# Reading mutations in a minibinder against a MarR-type protein

The binder covers a mostly helical surface of an HTH marR-type domain-containing protein from Bacillales. Small side chains lie among arginines and lysines here, with strands and loops completing the site.

Target sequence: MKNLVFHEMHQKARLSNKEVNEALKDFGLYSAQWSILFCLKRFGIMTQTEIWQYLNVEAPTVTRTLVKLEQRNFIIRKEGKDKRERIVELTEEAMYLIPKIEGKIAEVEGRLLQSLSDNEVNELTRLLKKLGKDYE

Starting binder, 90 residues: GAEDFQFLLEDLSRDAESAKLILDAAKEAAKTMSLEELQEVANQLEGYARFFGSDEGEEEDGPPDEEDRALAAHPQEAYEFLRDYIEKNQ

Modelled complex:
């Protein structure tokens, strides 16, 4: 029997991405681009490897997205301490813009979550964090 | 090795001018790496050509534009070089 939890997760992930992409149009950004900006805001300077490992996506996907962000002057790429390491950091332009994007995203997420109580949102988050935790 | 090439490929794929060096990097790899390692490098190159040049991920990152297609051409060319080299030397 097919597991309905993963079916629902996939469907809601697509819905969220579609709604986030619609919200991001005013900023000329896509959801993948926002995901990288969010990571850099949260964790600070990261290597390209750390980014695609954290996001659980393929390396060329991240490289393409970074090209787009760099073209927009939202990131810069610098040589790290090791020549085999390229670090990625936010520009001042991105740092200024991110709170505005966060506000718009919060509106979208609020609408997607409005049928859940605060306790239900917290419990969903807790359960998702448990998923796959001991998987080997 | 192939891991070092992955890093180099990430770096060279930053813009169209840098990407022109990817073929030379693949030729250098052919001089120094085993056929097994070169197959891994070829797979990396094919991935870059595919993800830059196709509409895969269009909803999350937008459709490919002219620069994406220009960037895809260089790993595609290097992939074809290594594929032919590996076949000839097996």
């Amino acid at each position: 029997m097919k597991n309905l939890v993963f079916h629902e997760m996939h469907q809601k992930a697509r819905l969220s991405n579609k709604e986030v992409n619609e919200a991001l149009k005013d900023f000329g950004l896509y959801s993948a681009q926002w995901s990288i900006l969010f990571c850099l805001k949260r964790f600070g300077i990261m290597t390209q490897t750390e980014i695609w490992q954290y996001l659980n996506v393929e390396a060329p996907t991240v490289t393409r997205t970074l090209v787009k962000l760099e073209q927009r002057n939202f990131i810069i790429r610098k040589e790290g301490k090791d020549k085999r390491e390229r670090i990625v950091e936010l520009t001042e332009e991105a740092m200024y813009l991110i709170p505005k994007i966060e506000g718009k995203i919060a509106e979208v997420e609020g609408r997607l979550l409005q049928s859940l109580s605060d306790n239900e949102v917290n419990e969903l988050t807790r359960l998702l964090k448990k998923l796959g935790k001991d998987y080997e | 090795g192939a891991e070092d090439f992955q890093f180099l490929l990430e770096d060279l794929s930053r813009d169209a001018e840098s990407a022109k060096l990817i073929l030379d990097a693949a030729k250098e790899a052919a001089k120094t790496m085993s056929l097994e390692e070169l197959q891994e490098v070829a797979n990396q190159l094919e991935g870059y050509a595919r993800f830059f040049g196709s509409d895969e991920g269009e909803e999350e990152d937008g459709p490919p534009d002219e620069e994406d297609r220009a960037l895809a051409a260089h790993p595609q060319e290097a992939y074809e070089f290594l594929r032919d080299y590996i076949e000839k030397n097996q």

Initially, binder helix 1 lies against target Q48, W52 and K83 to R86, while helix 3 covers target P60, T63 and R64. An acidic loop and helix 4 reach target A32, R64 and K68.

Binding is judged by how a structure prediction model rates each interface, so structures and outcomes alike are computed, not measured. Residues belong to the binder unless marked as the target's.

## G47I + F52L + E60D

How does G47I + F52L + E60D compare with the start?

Prediction: Predicted binding is weaker, with no reliable pose. In helix 3, F52 rests on target T63, R64 and V67, which leucine may cover less well. Isoleucine could crowd target P60, and E60D alters a loop residue whose backbone bonds to target S31 and A32.

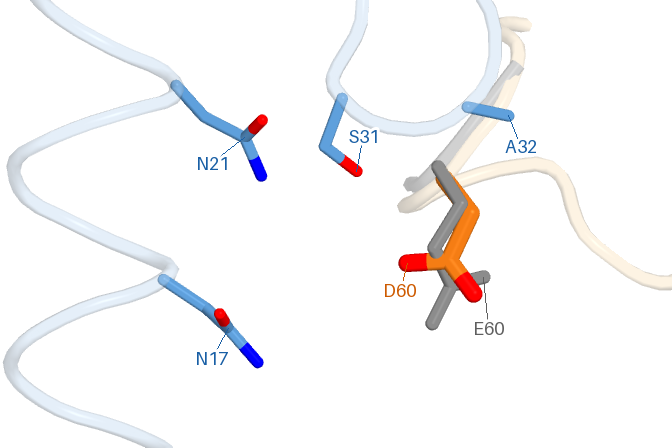
E60D, with the old side chain gray, the new one orange, and target N21, S31 and A32 blue. Here and below, any dashes link polar atoms that lie close in one sampled model; a bond that most other predictions lack is treated as absent in the text.

## F7W + F51L + E67R

What does F7W + F51L + E67R do?

Prediction: It is predicted to be neutral, so the start remains the running best. W7 still meets target K83 and R84, L51 still meets target P60, and R67 packs against target Q71 instead of hydrogen bonding. Similar coverage may explain the tolerance.

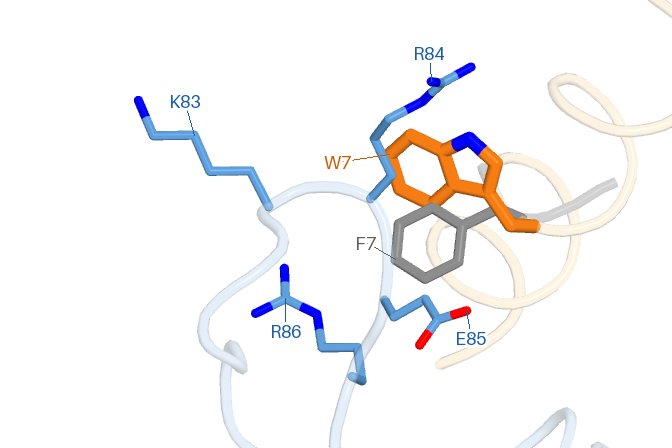
F7W beside target K83, R84 and E85.

## E10K + P63V

Does E10K + P63V help or hurt?

Prediction: The predicted loss is large, and the binder's placement is uncertain. Lysine reverses the charge of a helix 1 residue that hydrogen bonds to target W52. Valine may reshape the loop where the P63 backbone bonds to target R64.

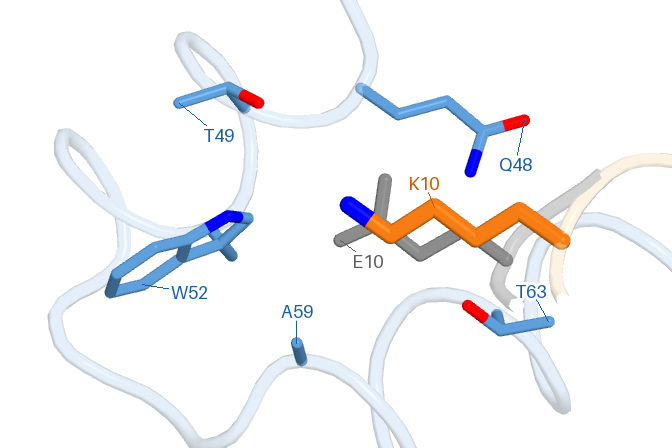
E10K near target Q48, T49 and W52.

## F52Y + A73N

How does F52Y + A73N fare?

Prediction: It is inferior by the score and yields no dependable pose. Tyrosine's hydroxyl may fit poorly near target V67. A73 has no steady target contact, but asparagine could destabilize helix 4.

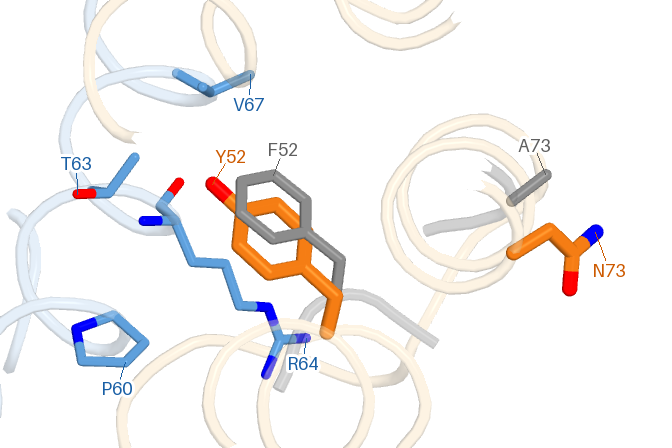
F52Y + A73N with target T63, R64 and V67.

## F7D + S13N

What follows from F7D + S13N?

Prediction: Predicted binding is much weaker. No trustworthy pose emerges, but aspartate removes the helix 1 ring lying against target K83, R84 and E85. That plausibly matters more than changing S13, which only grazes the target.

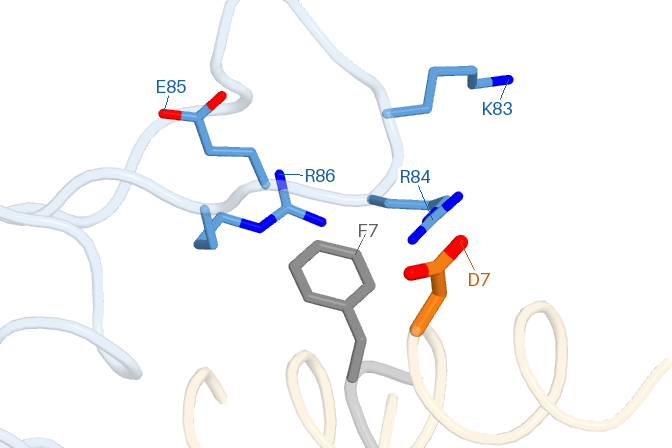
F7D laid onto the earlier design's pose, beside target K83, R84 and E85.

## E10G + E60L + E67Y

Where does E10G + E60L + E67Y rank?

Prediction: It is far inferior by the score, and its pose is unresolved. Three glutamates disappear, including those bonding to target W52 and Q71. Losing negative charge may be costly against this basic surface, and glycine may loosen helix 1.

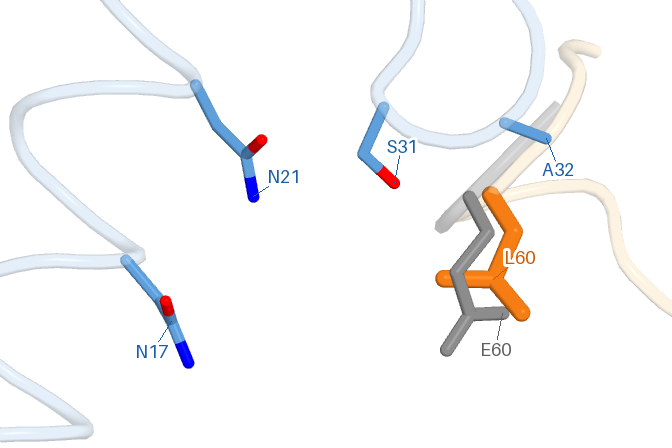
E60L near target N21, S31 and A32.

## D55P + D61Y

What is the effect of D55P + D61Y?

Prediction: The predicted effect is positive, and this candidate becomes the running best. In the loop, D61 hydrogen bonds to target Q33 and T65 and pairs with target R64. Y61 instead packs against target A32 and T61, hydrogen bonding to the latter. The pose shifts, and helix 1 loses its salt bridges to target R84 and R86. A ring may suit this patch of small residues, though P55 could contribute by stiffening the loop.

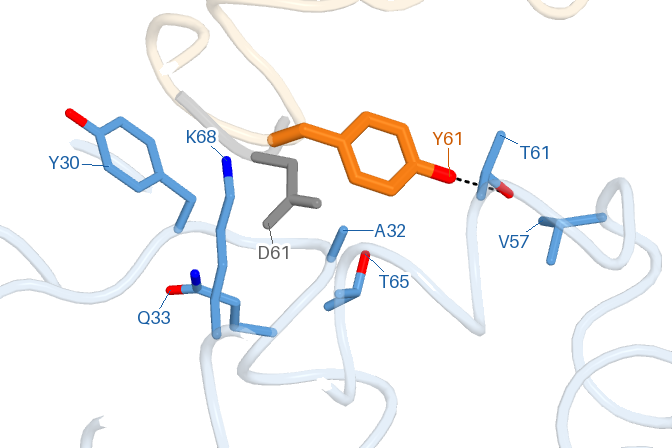
D61Y among target A32, Q33, T61 and T65.

## E10W + F52Y

How does the interface respond to E10W + F52Y?

Prediction: The pair is predicted to be strongly deleterious. W10 trades hydrogen bonds to target Q48 and W52 for packing, while Y52 touches more of the target than F52. The binder shifts, and L9 and S13 leave target P60, suggesting that the added bulk displaces helix 1.

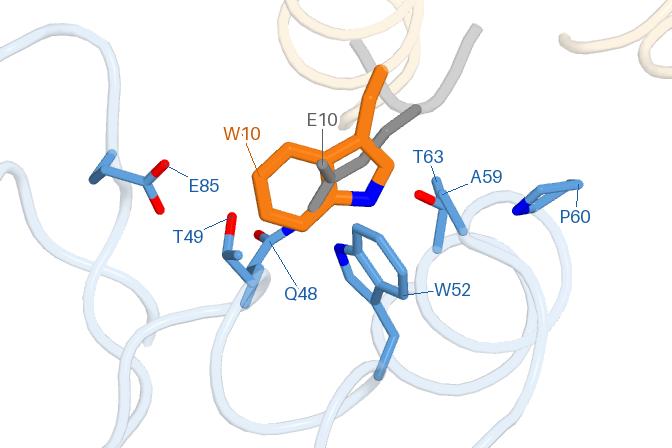
E10W beside target Q48, T49, W52 and A59.

## F7H + F51Y

Is F7H + F51Y a gain or a loss?

Prediction: It is a predicted loss. Y51 gains packing on target P60 and T61, but H7 keeps target W52 without T49. L9 and S13 also leave target P60, so a looser helix 1 may outweigh the new contacts.

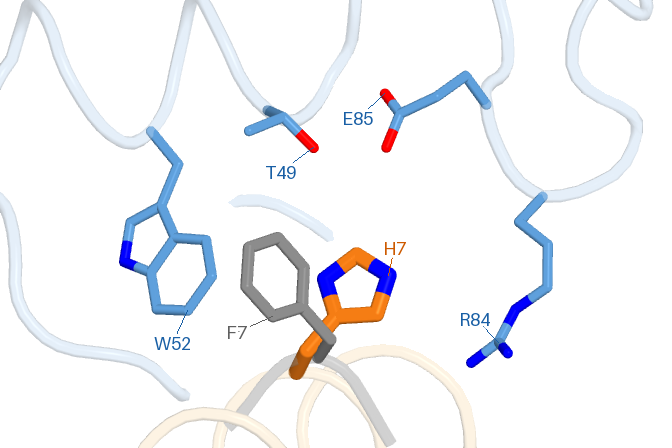
F7H near target T49 and W52.

## S13V + E59D

What happens with S13V + E59D?

Prediction: Predicted binding is about the same, and neither mutation is kept. Position 13 moves from target P60 and R64 to T63, while loop position 59 stays peripheral. In the shifted pose, D4 regains target R84 as F7 leaves target W52, changes that may offset each other.

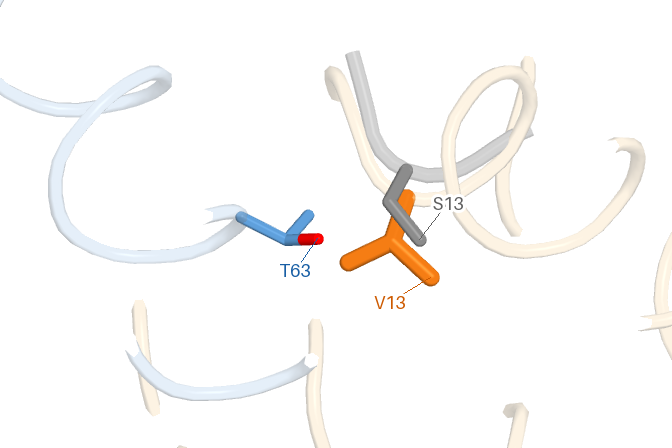
S13V beside target T63, with the old binder laid onto the new pose.

## S13E + Y61N + E67Y

How does S13E + Y61N + E67Y compare with the running best?

Prediction: A large predicted loss results, with no settled pose. The mutations remove the ring against target A32 and T61, and the E67 salt bridge to target R64. They also put a charge near target P60. Any of these could contribute.

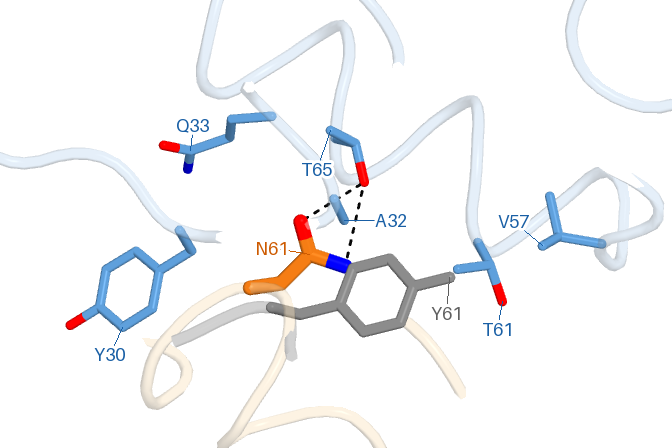
Y61N among target Y30, A32 and T61.

## E10R + Y48W

What does E10R + Y48W bring?

Prediction: Predicted binding is weaker. R10 exchanges hydrogen bonds to target Q48 and W52 for one to target T49 and a salt bridge with target E85. W48 keeps target P60 but leaves R64. The larger side chains may force the accompanying shift, which takes L9 and S13 off target P60.

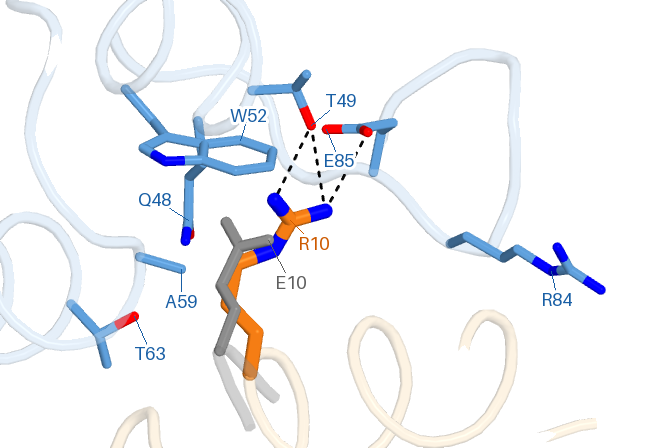
E10R with target Q48, T49, W52 and E85.

## Q6L + Y48F

Does Q6L + Y48F help or hurt?

Prediction: It is predicted to be beneficial and becomes the running best. In helix 1, position 6 moves from target A59 to W52, a good nonpolar partner for leucine. In helix 3, F48 keeps target P60 and R64 and adds T61. Either change in packing could explain the gain.

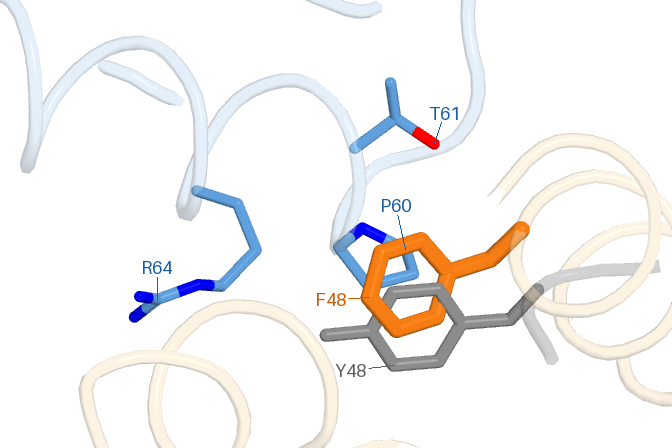
Y48F against target P60, T61 and R64.

## Q44M + Y61Q

How does Q44M + Y61Q fare?

Prediction: The predicted effect is strongly negative, and the binder cannot be placed reliably. Methionine cannot reproduce the hydrogen bond from Q44 to the backbone of target A59. Glutamine removes the loop's aromatic cover over target A32 and T61, another plausible cost.

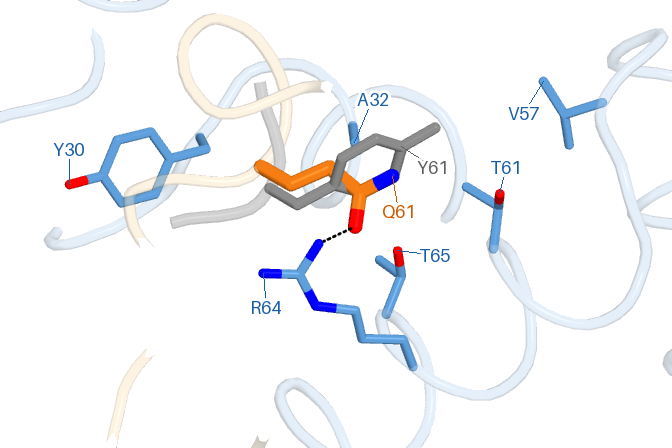
Y61Q near target A32, T61 and R64.

## R14K + G47A + F48Y

Where does R14K + G47A + F48Y rank?

Prediction: By the score, it is inferior to the running best. Y48 hydrogen bonds to target T63, and A47 only brushes target P60. Position 14 loses its backbone hydrogen bond with target R64, and E10 its bonds to target T49 and W52, perhaps outweighing what tyrosine adds.

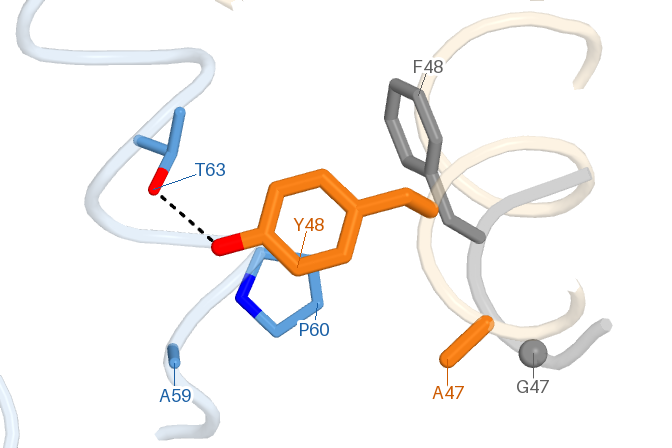
F48Y + G47A near target A59, P60 and T63, with the old binder laid onto the new pose.

## L21K + Q44L

What is the effect of L21K + Q44L?

Prediction: The pair is predicted to be deleterious. In helix 3, leucine loses glutamine's contacts with target E58 and the A59 backbone, suggesting that a polar side chain is useful here. Position 21 stays off the interface, although lysine could disturb the packing of helix 2.

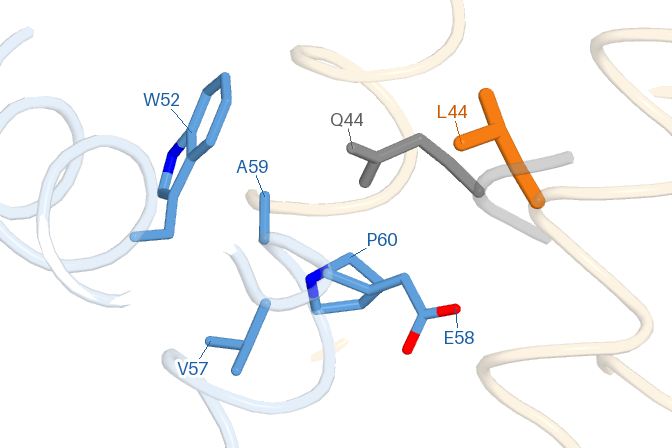
Q44L beside target E58 and A59.

## G47Y + F48R

What follows from G47Y + F48R?

Prediction: Predicted binding is far weaker, with no credible pose to inspect. Arginine replaces a ring on target P60 and may be repelled by target R64. Tyrosine may also crowd helix 3 against the target.

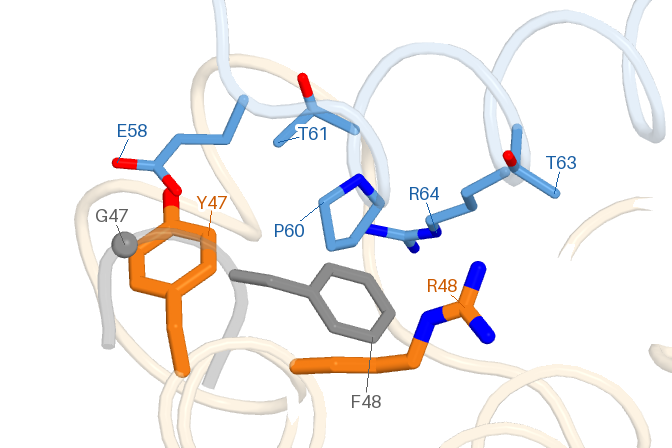
F48R + G47Y with target E58, P60 and R64.

## F48Y + F51V + L71I

How does the interface respond to F48Y + F51V + L71I?

Prediction: Predicted binding is stronger, and all three mutations are kept. Y48 hydrogen bonds to target T63, and V51 meets target P60 and R64 where F51 has no steady contact. In helix 4, position 71 lets go of target R64. The pose shifts, pairing R50 with target E58. Since F48Y also appears in a losing candidate, its value may depend on the accompanying mutations.

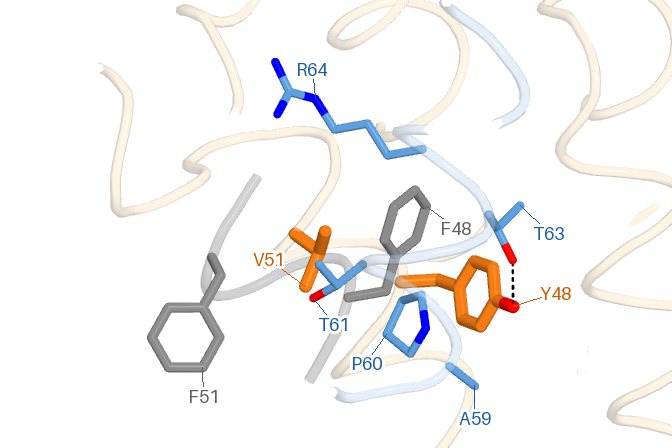
F48Y + F51V near target P60, T63 and R64, with the old binder laid onto the new pose.

## Q6L + F51V + D55P + D61Y + L71I

The best design overall carries these five mutations, with position 48 back to tyrosine. Its predicted binding is far stronger than the start's, and its interface is modelled with confidence.

Final sequence: GAEDFLFLLEDLSRDAESAKLILDAAKEAAKTMSLEELQEVANQLEGYARVFGSPEGEEEYGPPDEEDRAIAAHPQEAYEFLRDYIEKNQ

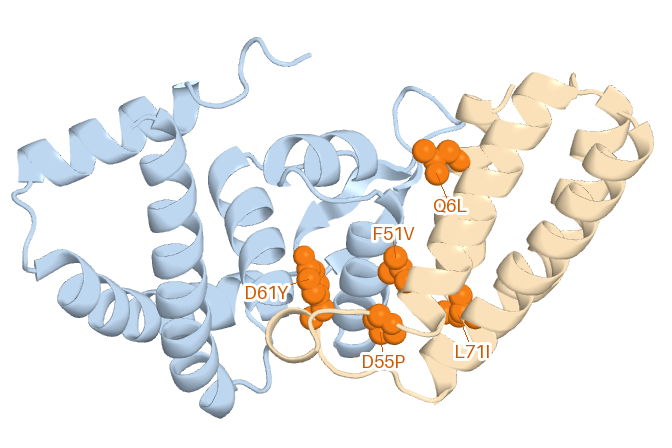
The whole final complex, with the target pale blue, the binder pale orange, and side chains that differ from the start as orange spheres.

## What this target wants

Every candidate combines mutations, so preferences at single positions are inferences. The predictions favor nonpolar cover over target P60, T63, R64 and V67: tyrosine or phenylalanine at 48 and phenylalanine at 52, with valine sufficient at 51.

In the loop, they favor Y61 against target A32 and T61, together with P55. Backbone hydrogen bonds tie E60 to target S31 and A32, and G62 and P63 to target R64. Helix 1 does best with a large ring at 7 and glutamate at 10, near target Q48. Acidic D4, D11, D65 and D68 complement target R84, R86, K68 and R64.

The predictions disfavor candidates that remove the ring at 7, 48 or 61, replace E10 or F52, make position 44 nonpolar, or add bulk at G47.